Target, a hemerythrin domain-containing protein from an Actinomycetes bacterium: MPRNVNALVLLSNDHRAVEELFGRLSSPRHVNREETIDRLIQELSVHAEIEEEIVYPAIRRNVEGGRRLANHAEQEHQQVKQMLKQLERMDPDSREADALIDELHQDVQAHVAEEEAPDGLFAQLRESLDDESLQELGSQVSEARLTKTIKNPAPEDGVAPPRRDVGGMTFNI

Starting binder, a 73-residue minibinder: SERRRIRRILIILWNIKRDLQYMKIMLEDNDGDEELIEIIEELIEIVEIIMMILEGELEEVIIEEEEEEEEEQ

This is the structural model for those sequences.
Amino acid sequence: MPRNVNALVLLSNDHRAVEELFGRLSSPRHVNREETIDRLIQELSVHAEIEEEIVYPAIRRNVEGGRRLANHAEQEHQQVKQMLKQLERMDPDSREADALIDELHQDVQAHVAEEEAPDGLFAQLRESLDDESLQELGSQVSEARLTKTIKNPAPEDGVAPPRRDVGGMTFNI
Amino acid sequence: SERRRIRRILIILWNIKRDLQYMKIMLEDNDGDEELIEIIEELIEIVEIIMMILEGELEEVIIEEEEEEEEEQ
Repeated sequence: MPRNVNALVLLSNDHRAVEELFGRLSSPRHVNREETIDRLIQELSVHAEIEEEIVYPAIRRNVEGGRRLANHAEQEHQQVKQMLKQLERMDPDSREADALIDELHQDVQAHVAEEEAPDGLFAQLRESLDDESLQELGSQVSEARLTKTIKNPAPEDGVAPPRRDVGGMTFNI
Repeated sequence: SERRRIRRILIILWNIKRDLQYMKIMLEDNDGDEELIEIIEELIEIVEIIMMILEGELEEVIIEEEEEEEEEQ
């Protein structure tokens, strides 16, 4: 039998970790909400970066119709990233934060369901690559996570740093 | 602040736990050393226990800060 698909198992494990964090945020004990939101933002941000830098390019190169599929998934990522930026600026105990977390949870669940579907992105990628290529993808995903978590620790107090300018203007951090 | 320091430690520990889970997955899929996998599982449990303790301390710090704010009002 072919070996397990390391890249897709790692990415699915990410999805389970994210759902665990959403589960904690729905708990009536909300004393640690700000810290849990910090974990969620970091986990989603790192996961999205790994997919955009490693997984979606592999889909574009190897899957029939892969460009359209990857573009759609990246559009969903941009919507999630906008919600994460909004959440960082909110009072974590506010009703507005609760509503945004619920909306974020629904959008993330839908995105995950599309990727993990029997005919979704993960299945199509698995069908398009041989075992050696899937193992190499898994090594790339694993290395990327370590690098991104070492280089990009969670923001202090959940405040995002000022954005650097685009097009020649610079804001200091 | 003690609240900020505990939050940073918890994020670091969460990342360590996630990295250990990745290592476990890579070893299981490559017929890795079962003894090494068991050690990684033990490390994950230790990290989870430390996180649970620190989460309890964070809750206490938050409660104390809220009580102090109410008394100042």

The site was a largely helical, heavily charged face of the target. The binder's first helix lay across it, with R7 against target E34 and D38, W14 against target L21 and R39, R18 between target D14 and E43, and Y22 among target L10, V141 and R145. The second helix reached target R24, R39 and the loop at V31 and N32. Every structure and binding effect here was computed, and none is an experimental finding. Each trial was compared with the reference, the best design up to that point.

The first trial combined I11L, W14S and D19L, for a large predicted loss. No reliable pose emerged. Binder W14 had rested on target A17, L21 and R39 and hydrogen-bonded to E43, a space serine could hardly fill. However, binder I11 on target D38 and R39 and the D19 salt bridge to target R145 were altered too, so the cause was not isolated.

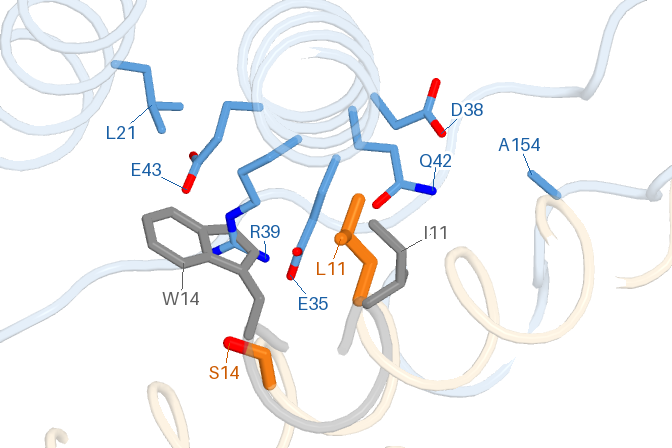
I11L and W14S near target L21, D38, R39 and E43, with old side chains gray, new ones orange and target residues blue. Throughout, dashed lines are the polar contacts of just the one model drawn; the text counts only contacts that most of the models share.

I25Q, N30S and E59F together brought a large predicted loss, again without a dependable pose. Binder I25 had lain on target V9, L10 and N13, N30 had hydrogen-bonded to target Q135, and E59 had touched target V31. Putting a polar amide on the greasy V9 and L10 patch is one plausible cause.

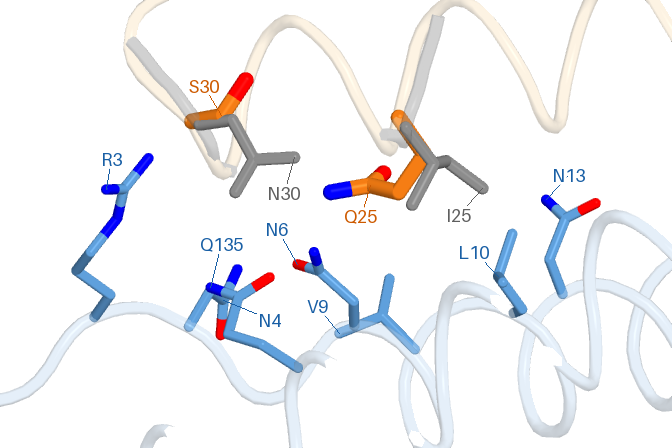
I25Q and N30S laid onto the earlier pose, with target V9, L10, N13 and Q135.

W14Y alone produced a large predicted loss. The tyrosine kept the contact with target R39 and the hydrogen bond to E43, but no longer reached A17 or L21. This suggests that the indole's broad nonpolar surface mattered, and that an aromatic ring with a hydrogen-bond donor was not enough.

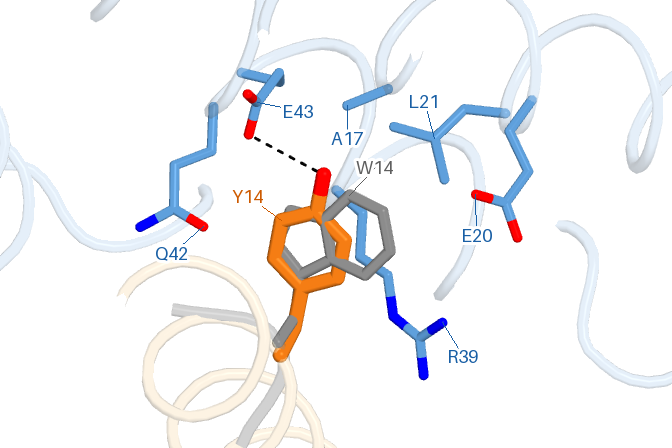
W14Y with target A17, L21, R39 and E43.

With R7L, Y22T, M26L and I62W, the predicted loss was large. The binder could not be placed with confidence. Leucine could not replace R7's salt bridges to target E34 and D38, and threonine was probably too short for Y22's hydrogen bond to target D14. Binder M26 near target S142 and I62 on target V31 changed as well, leaving the blame shared or uncertain.

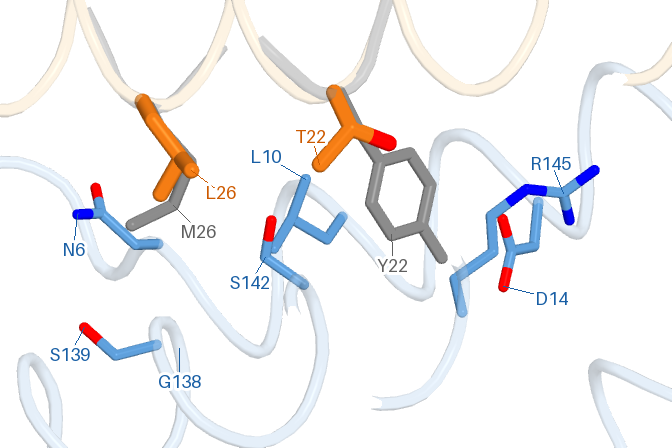
Y22T and M26L laid onto the earlier pose, with target N6, L10, D14, S142 and R145.

Next came R7Y, Q21H, N30K and D31W, and a large predicted loss. There was no trustworthy pose to read. Binder Q21 and D31 had only grazed the target, so the likelier suspects were removing R7's charge from the acidic patch and replacing N30, the partner of target Q135.

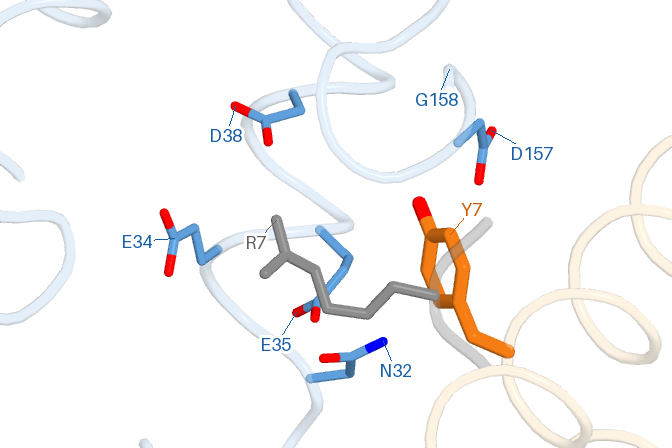
R7Y beside target E34, E35 and D38.

R4N, D29Q and E59H gave a predicted gain and became the reference. Binder N4 settled on target V159 and A160, where arginine had made no lasting contact. Binder Q29 met target V5 rather than N4 and N6, while H59 stayed on target V31. Removing charges beside nonpolar residues may have helped, though no single change can be credited.

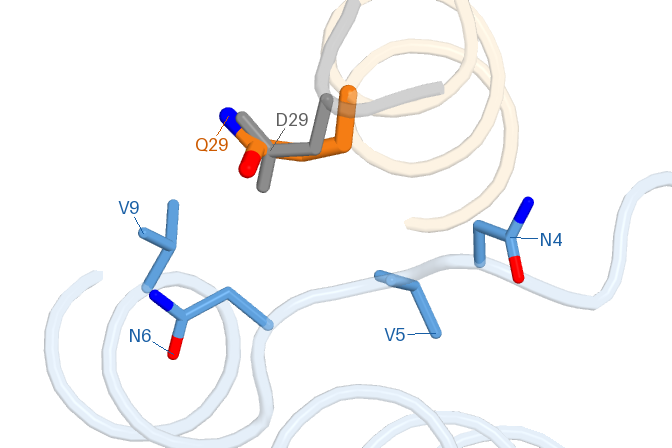
D29Q with target N4, V5, N6 and V9.

D19I by itself yielded a predicted gain and was carried forward. It traded a salt bridge with target R145 for packing on L146 and I150, and binder Y22 picked up a hydrogen bond to R145. Covering that hydrophobic patch was apparently worth more than the ion pair, which would have had to compete with water.

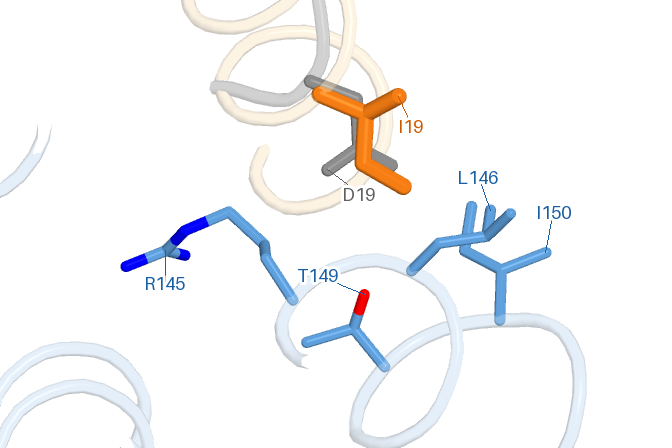
D19I with target R145, L146, T149 and I150.

For M51F, the result was a large predicted loss. Methionine had only brushed target R39, and phenylalanine pressed against it, but binder I11 lost its packing on target D38 and W14 its packing on target E43. The rigid ring may have disturbed better contacts nearby.

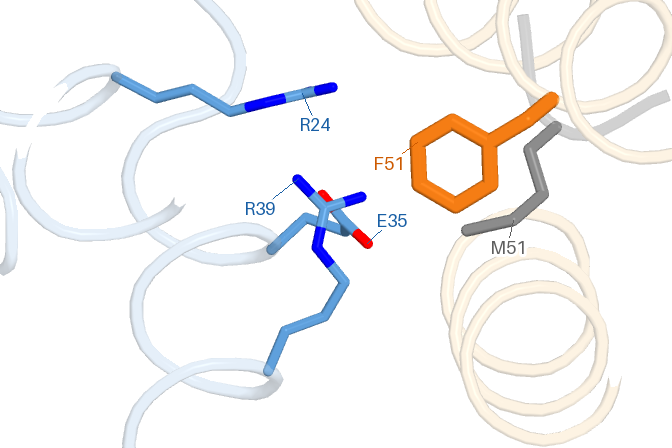
M51F with target R24, E35 and R39.

E55D led to a predicted loss. Glutamate had formed salt bridges to both target R24 and R39. Aspartate kept the one to R39 and the backbone hydrogen bond with target N32, but let go of R24. With the charge unchanged, the shorter reach was the likely cost.

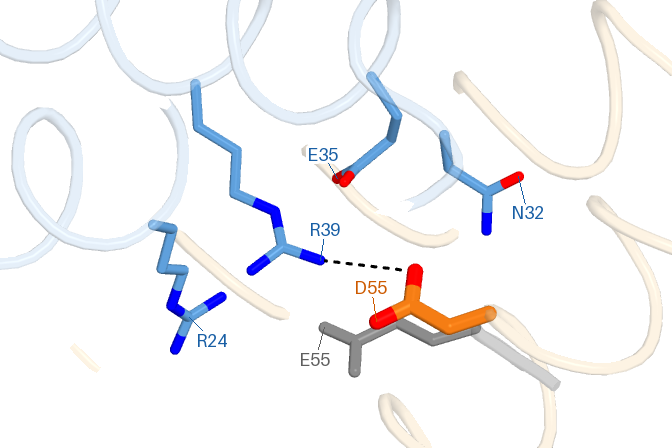
E55D with target R24, N32, E35 and R39.

The combination of R3L, E28Y and L58M showed a large predicted loss. Binder position 3 gave up its salt bridge to target E34, M58 held target N32 but not E35, and Y28, like the glutamate before it, found no steady partner. Binder R7 also parted from target D38, so a loosened grip on the acidic patch seems a reasonable reading.

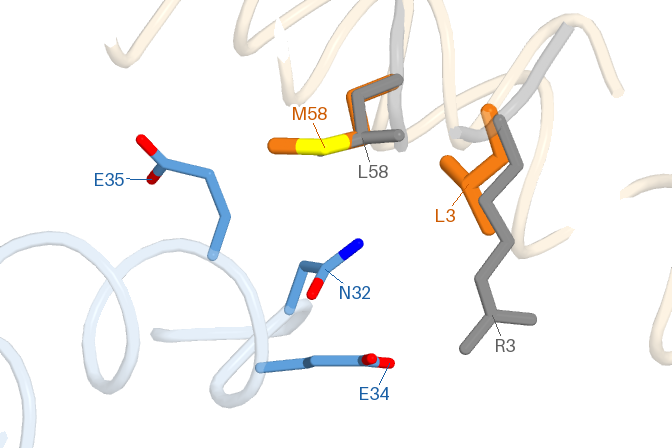
L58M and R3L with target N32, E34 and E35.

Y22R, D31E and E55N resulted in a large predicted loss. No convincing pose remained. Arginine put a positive charge where binder Y22 had packed against target R145, and asparagine removed the negative charge that had paired with target R24 and R39. Either could have hurt, whereas binder D31 had no stable contact to lose.

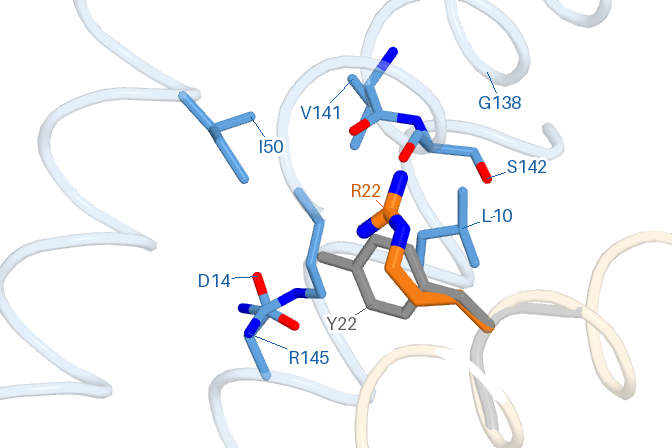
Y22R laid onto the earlier pose, with target L10, D14, V141 and R145.

E28Q left predicted binding essentially unchanged and was not kept. Neither side chain engaged the target consistently, so the charge there seemed to matter little.

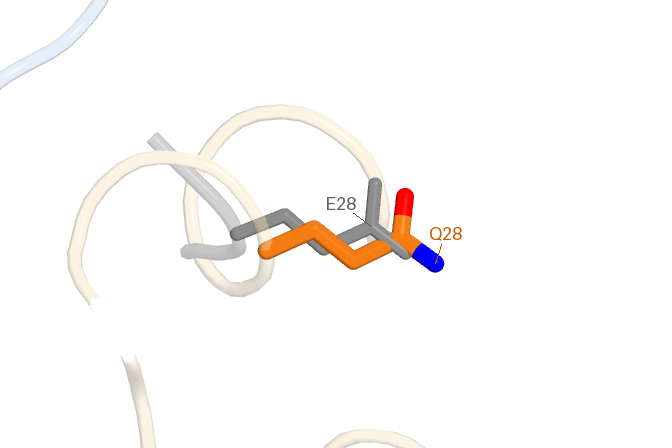
E28Q, with no target residue close enough to be drawn.

A large predicted loss followed M26H, Q29L, N30Q and M51W. Binder H26 hydrogen-bonded to target N6 instead of packing on it, L29 stayed on target N6 and V9, and Q30 lost the bond to target Q135. Binder W51 gained contacts with target E35 and R39, while R7 lost its packing on E35. As with M51F, a ring here may have crowded its neighbours, though this trial could not separate the effects.

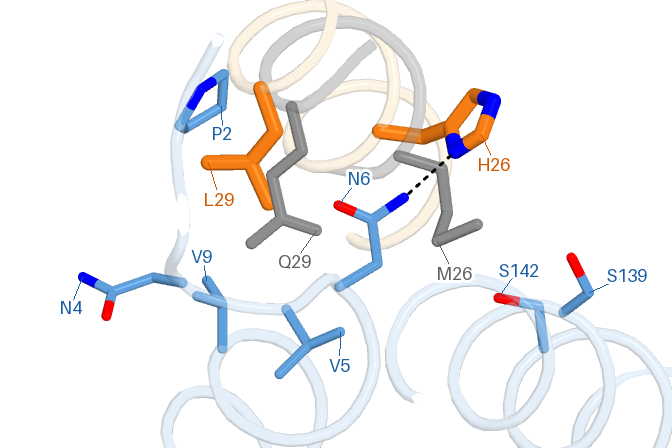
Q29L and M26H with target N6, V9 and S142.

I11L, I12V, N15S and E66K delivered a predicted gain, and all entered the reference. Leucine retained isoleucine's contacts with target D38 and R39 and extended to Q42, A154 and P155. Binder S15 preserved the hydrogen bond to target Q42 but left T149, V12 made no steady contact, and K66 just skimmed target D93. The leucine's wider reach is the most tempting explanation, although it was not tested alone. It also suggests that I11L had not been the problem in the first trial.

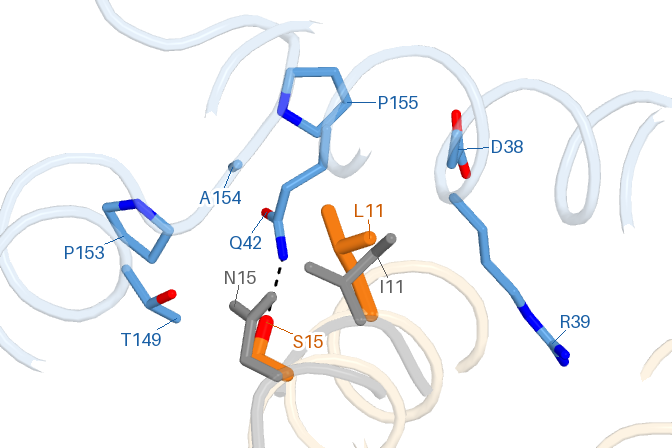
I11L and N15S with target D38, R39, Q42, A154 and P155.

L11A came out as a predicted loss. Alanine still touched target A154 and made a backbone hydrogen bond with Q42, but the packing on D38, R39 and P155 disappeared. The position appeared to need enough bulk to span the gap between the target's helix and loop.

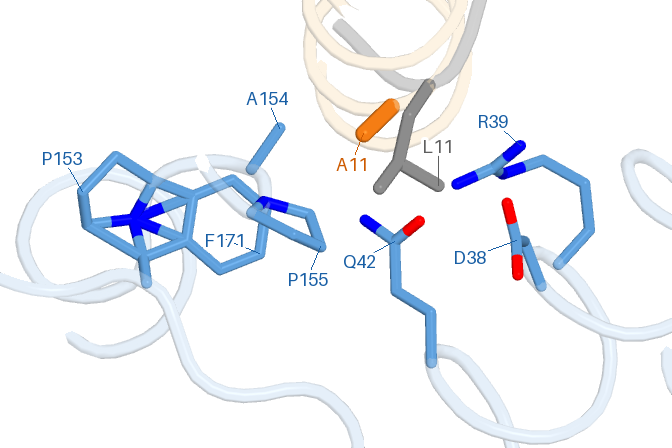
L11A with target D38, R39, Q42, A154 and P155.

R7P, Y22Q and I25L amounted to a large predicted loss. The pose shifted, and binder P7 made none of arginine's contacts with the acidic patch; proline also tends to disrupt a helix. Binder Q22 lost the hydrogen bond to target D14 and the packing on V141, and L25 slipped off target L10. Both ends of the helix were affected, so no one change stood out.

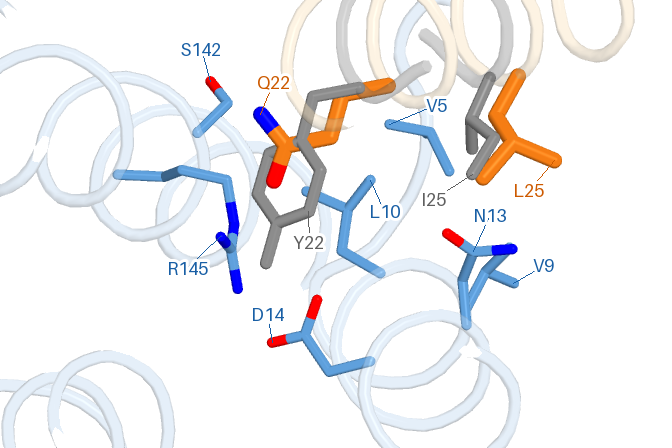
Y22Q and I25L with target V9, L10, D14 and R145.

When L11N, R18H and Q21D were made together, the predicted loss was large. Binder N11 kept only target A154, and D21 remained at the fringe of target N13. Binder R18 had salt-bridged target D14 and E43 and hydrogen-bonded to N13; histidine managed a hydrogen bond to D14 and packing on R145. Shorter and mostly neutral, it probably could not link the two acids.

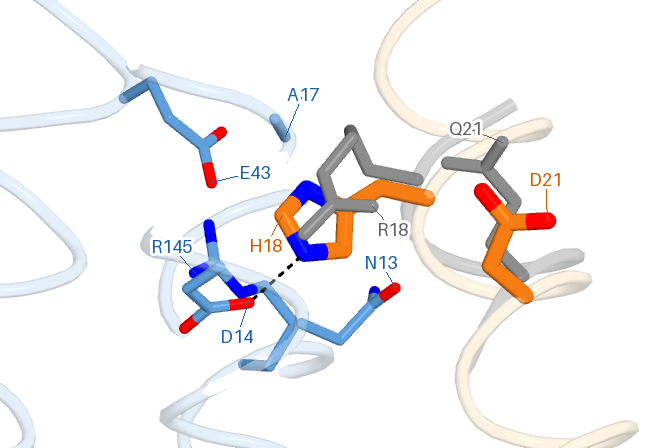
R18H and Q21D with target N13, D14, E43 and R145.

R3H, R7Y, L10N and I25H registered a large predicted loss. New hydrogen bonds formed from binder Y7, N10 and H25 to target D38, E35 and N13, respectively. But the salt bridges from binder positions 3 and 7 were gone, and H25 no longer covered target V9 and L10. The added bonds seemingly did not compensate for the lost charge pairing and nonpolar packing.

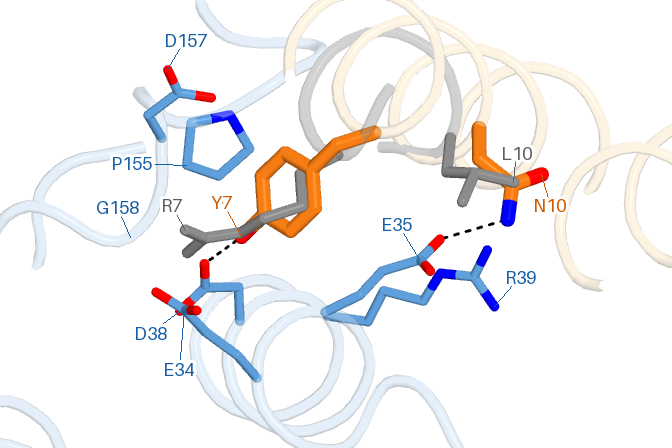
R7Y and L10N with target E34, E35, D38 and R39.

The best design carried R4N, I11L, I12V, N15S, D19I, D29Q, E59H and E66K, a large predicted gain over the start, with a confidently modelled interface.

Final binder: SERNRIRRILLVLWSIKRILQYMKIMLEQNDGDEELIEIIEELIEIVEIIMMILEGELHEVIIEEKEEEEEEQ

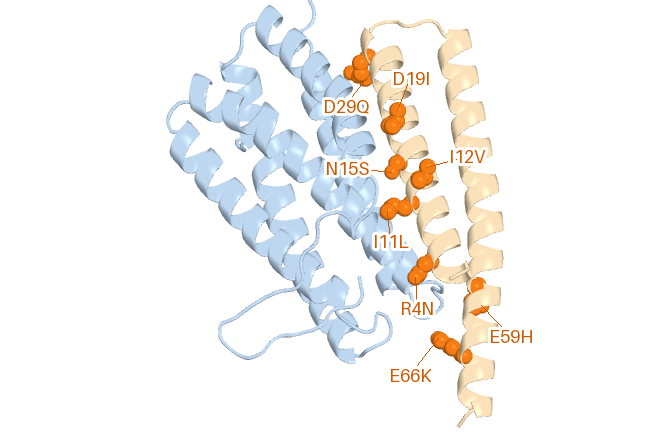
The final complex, target pale blue and binder pale orange, with side chains that differ from the start as orange spheres.

The predictions favor a binder whose first helix carries most of the interface. The clearest evidence, from single changes, supports tryptophan at 14 to cover target A17 and L21, leucine over alanine at 11 between target R39 and P155, and isoleucine over aspartate at 19 beside target L146. On the second helix, they favor glutamate at 55, long enough to reach both target R24 and R39.

Less directly, since these positions were only changed in groups, the predictions favor arginines at 3 and 7 for the acidic patch around target E34 and D38, arginine at 18 between target D14 and E43, tyrosine at 22 to pack and hydrogen-bond to target D14, and isoleucine at 25 over target V9 and L10. They argue against shortening or neutralizing the charged anchors, making the nonpolar contacts polar, and placing an aromatic ring at 51, even when such changes add a new contact.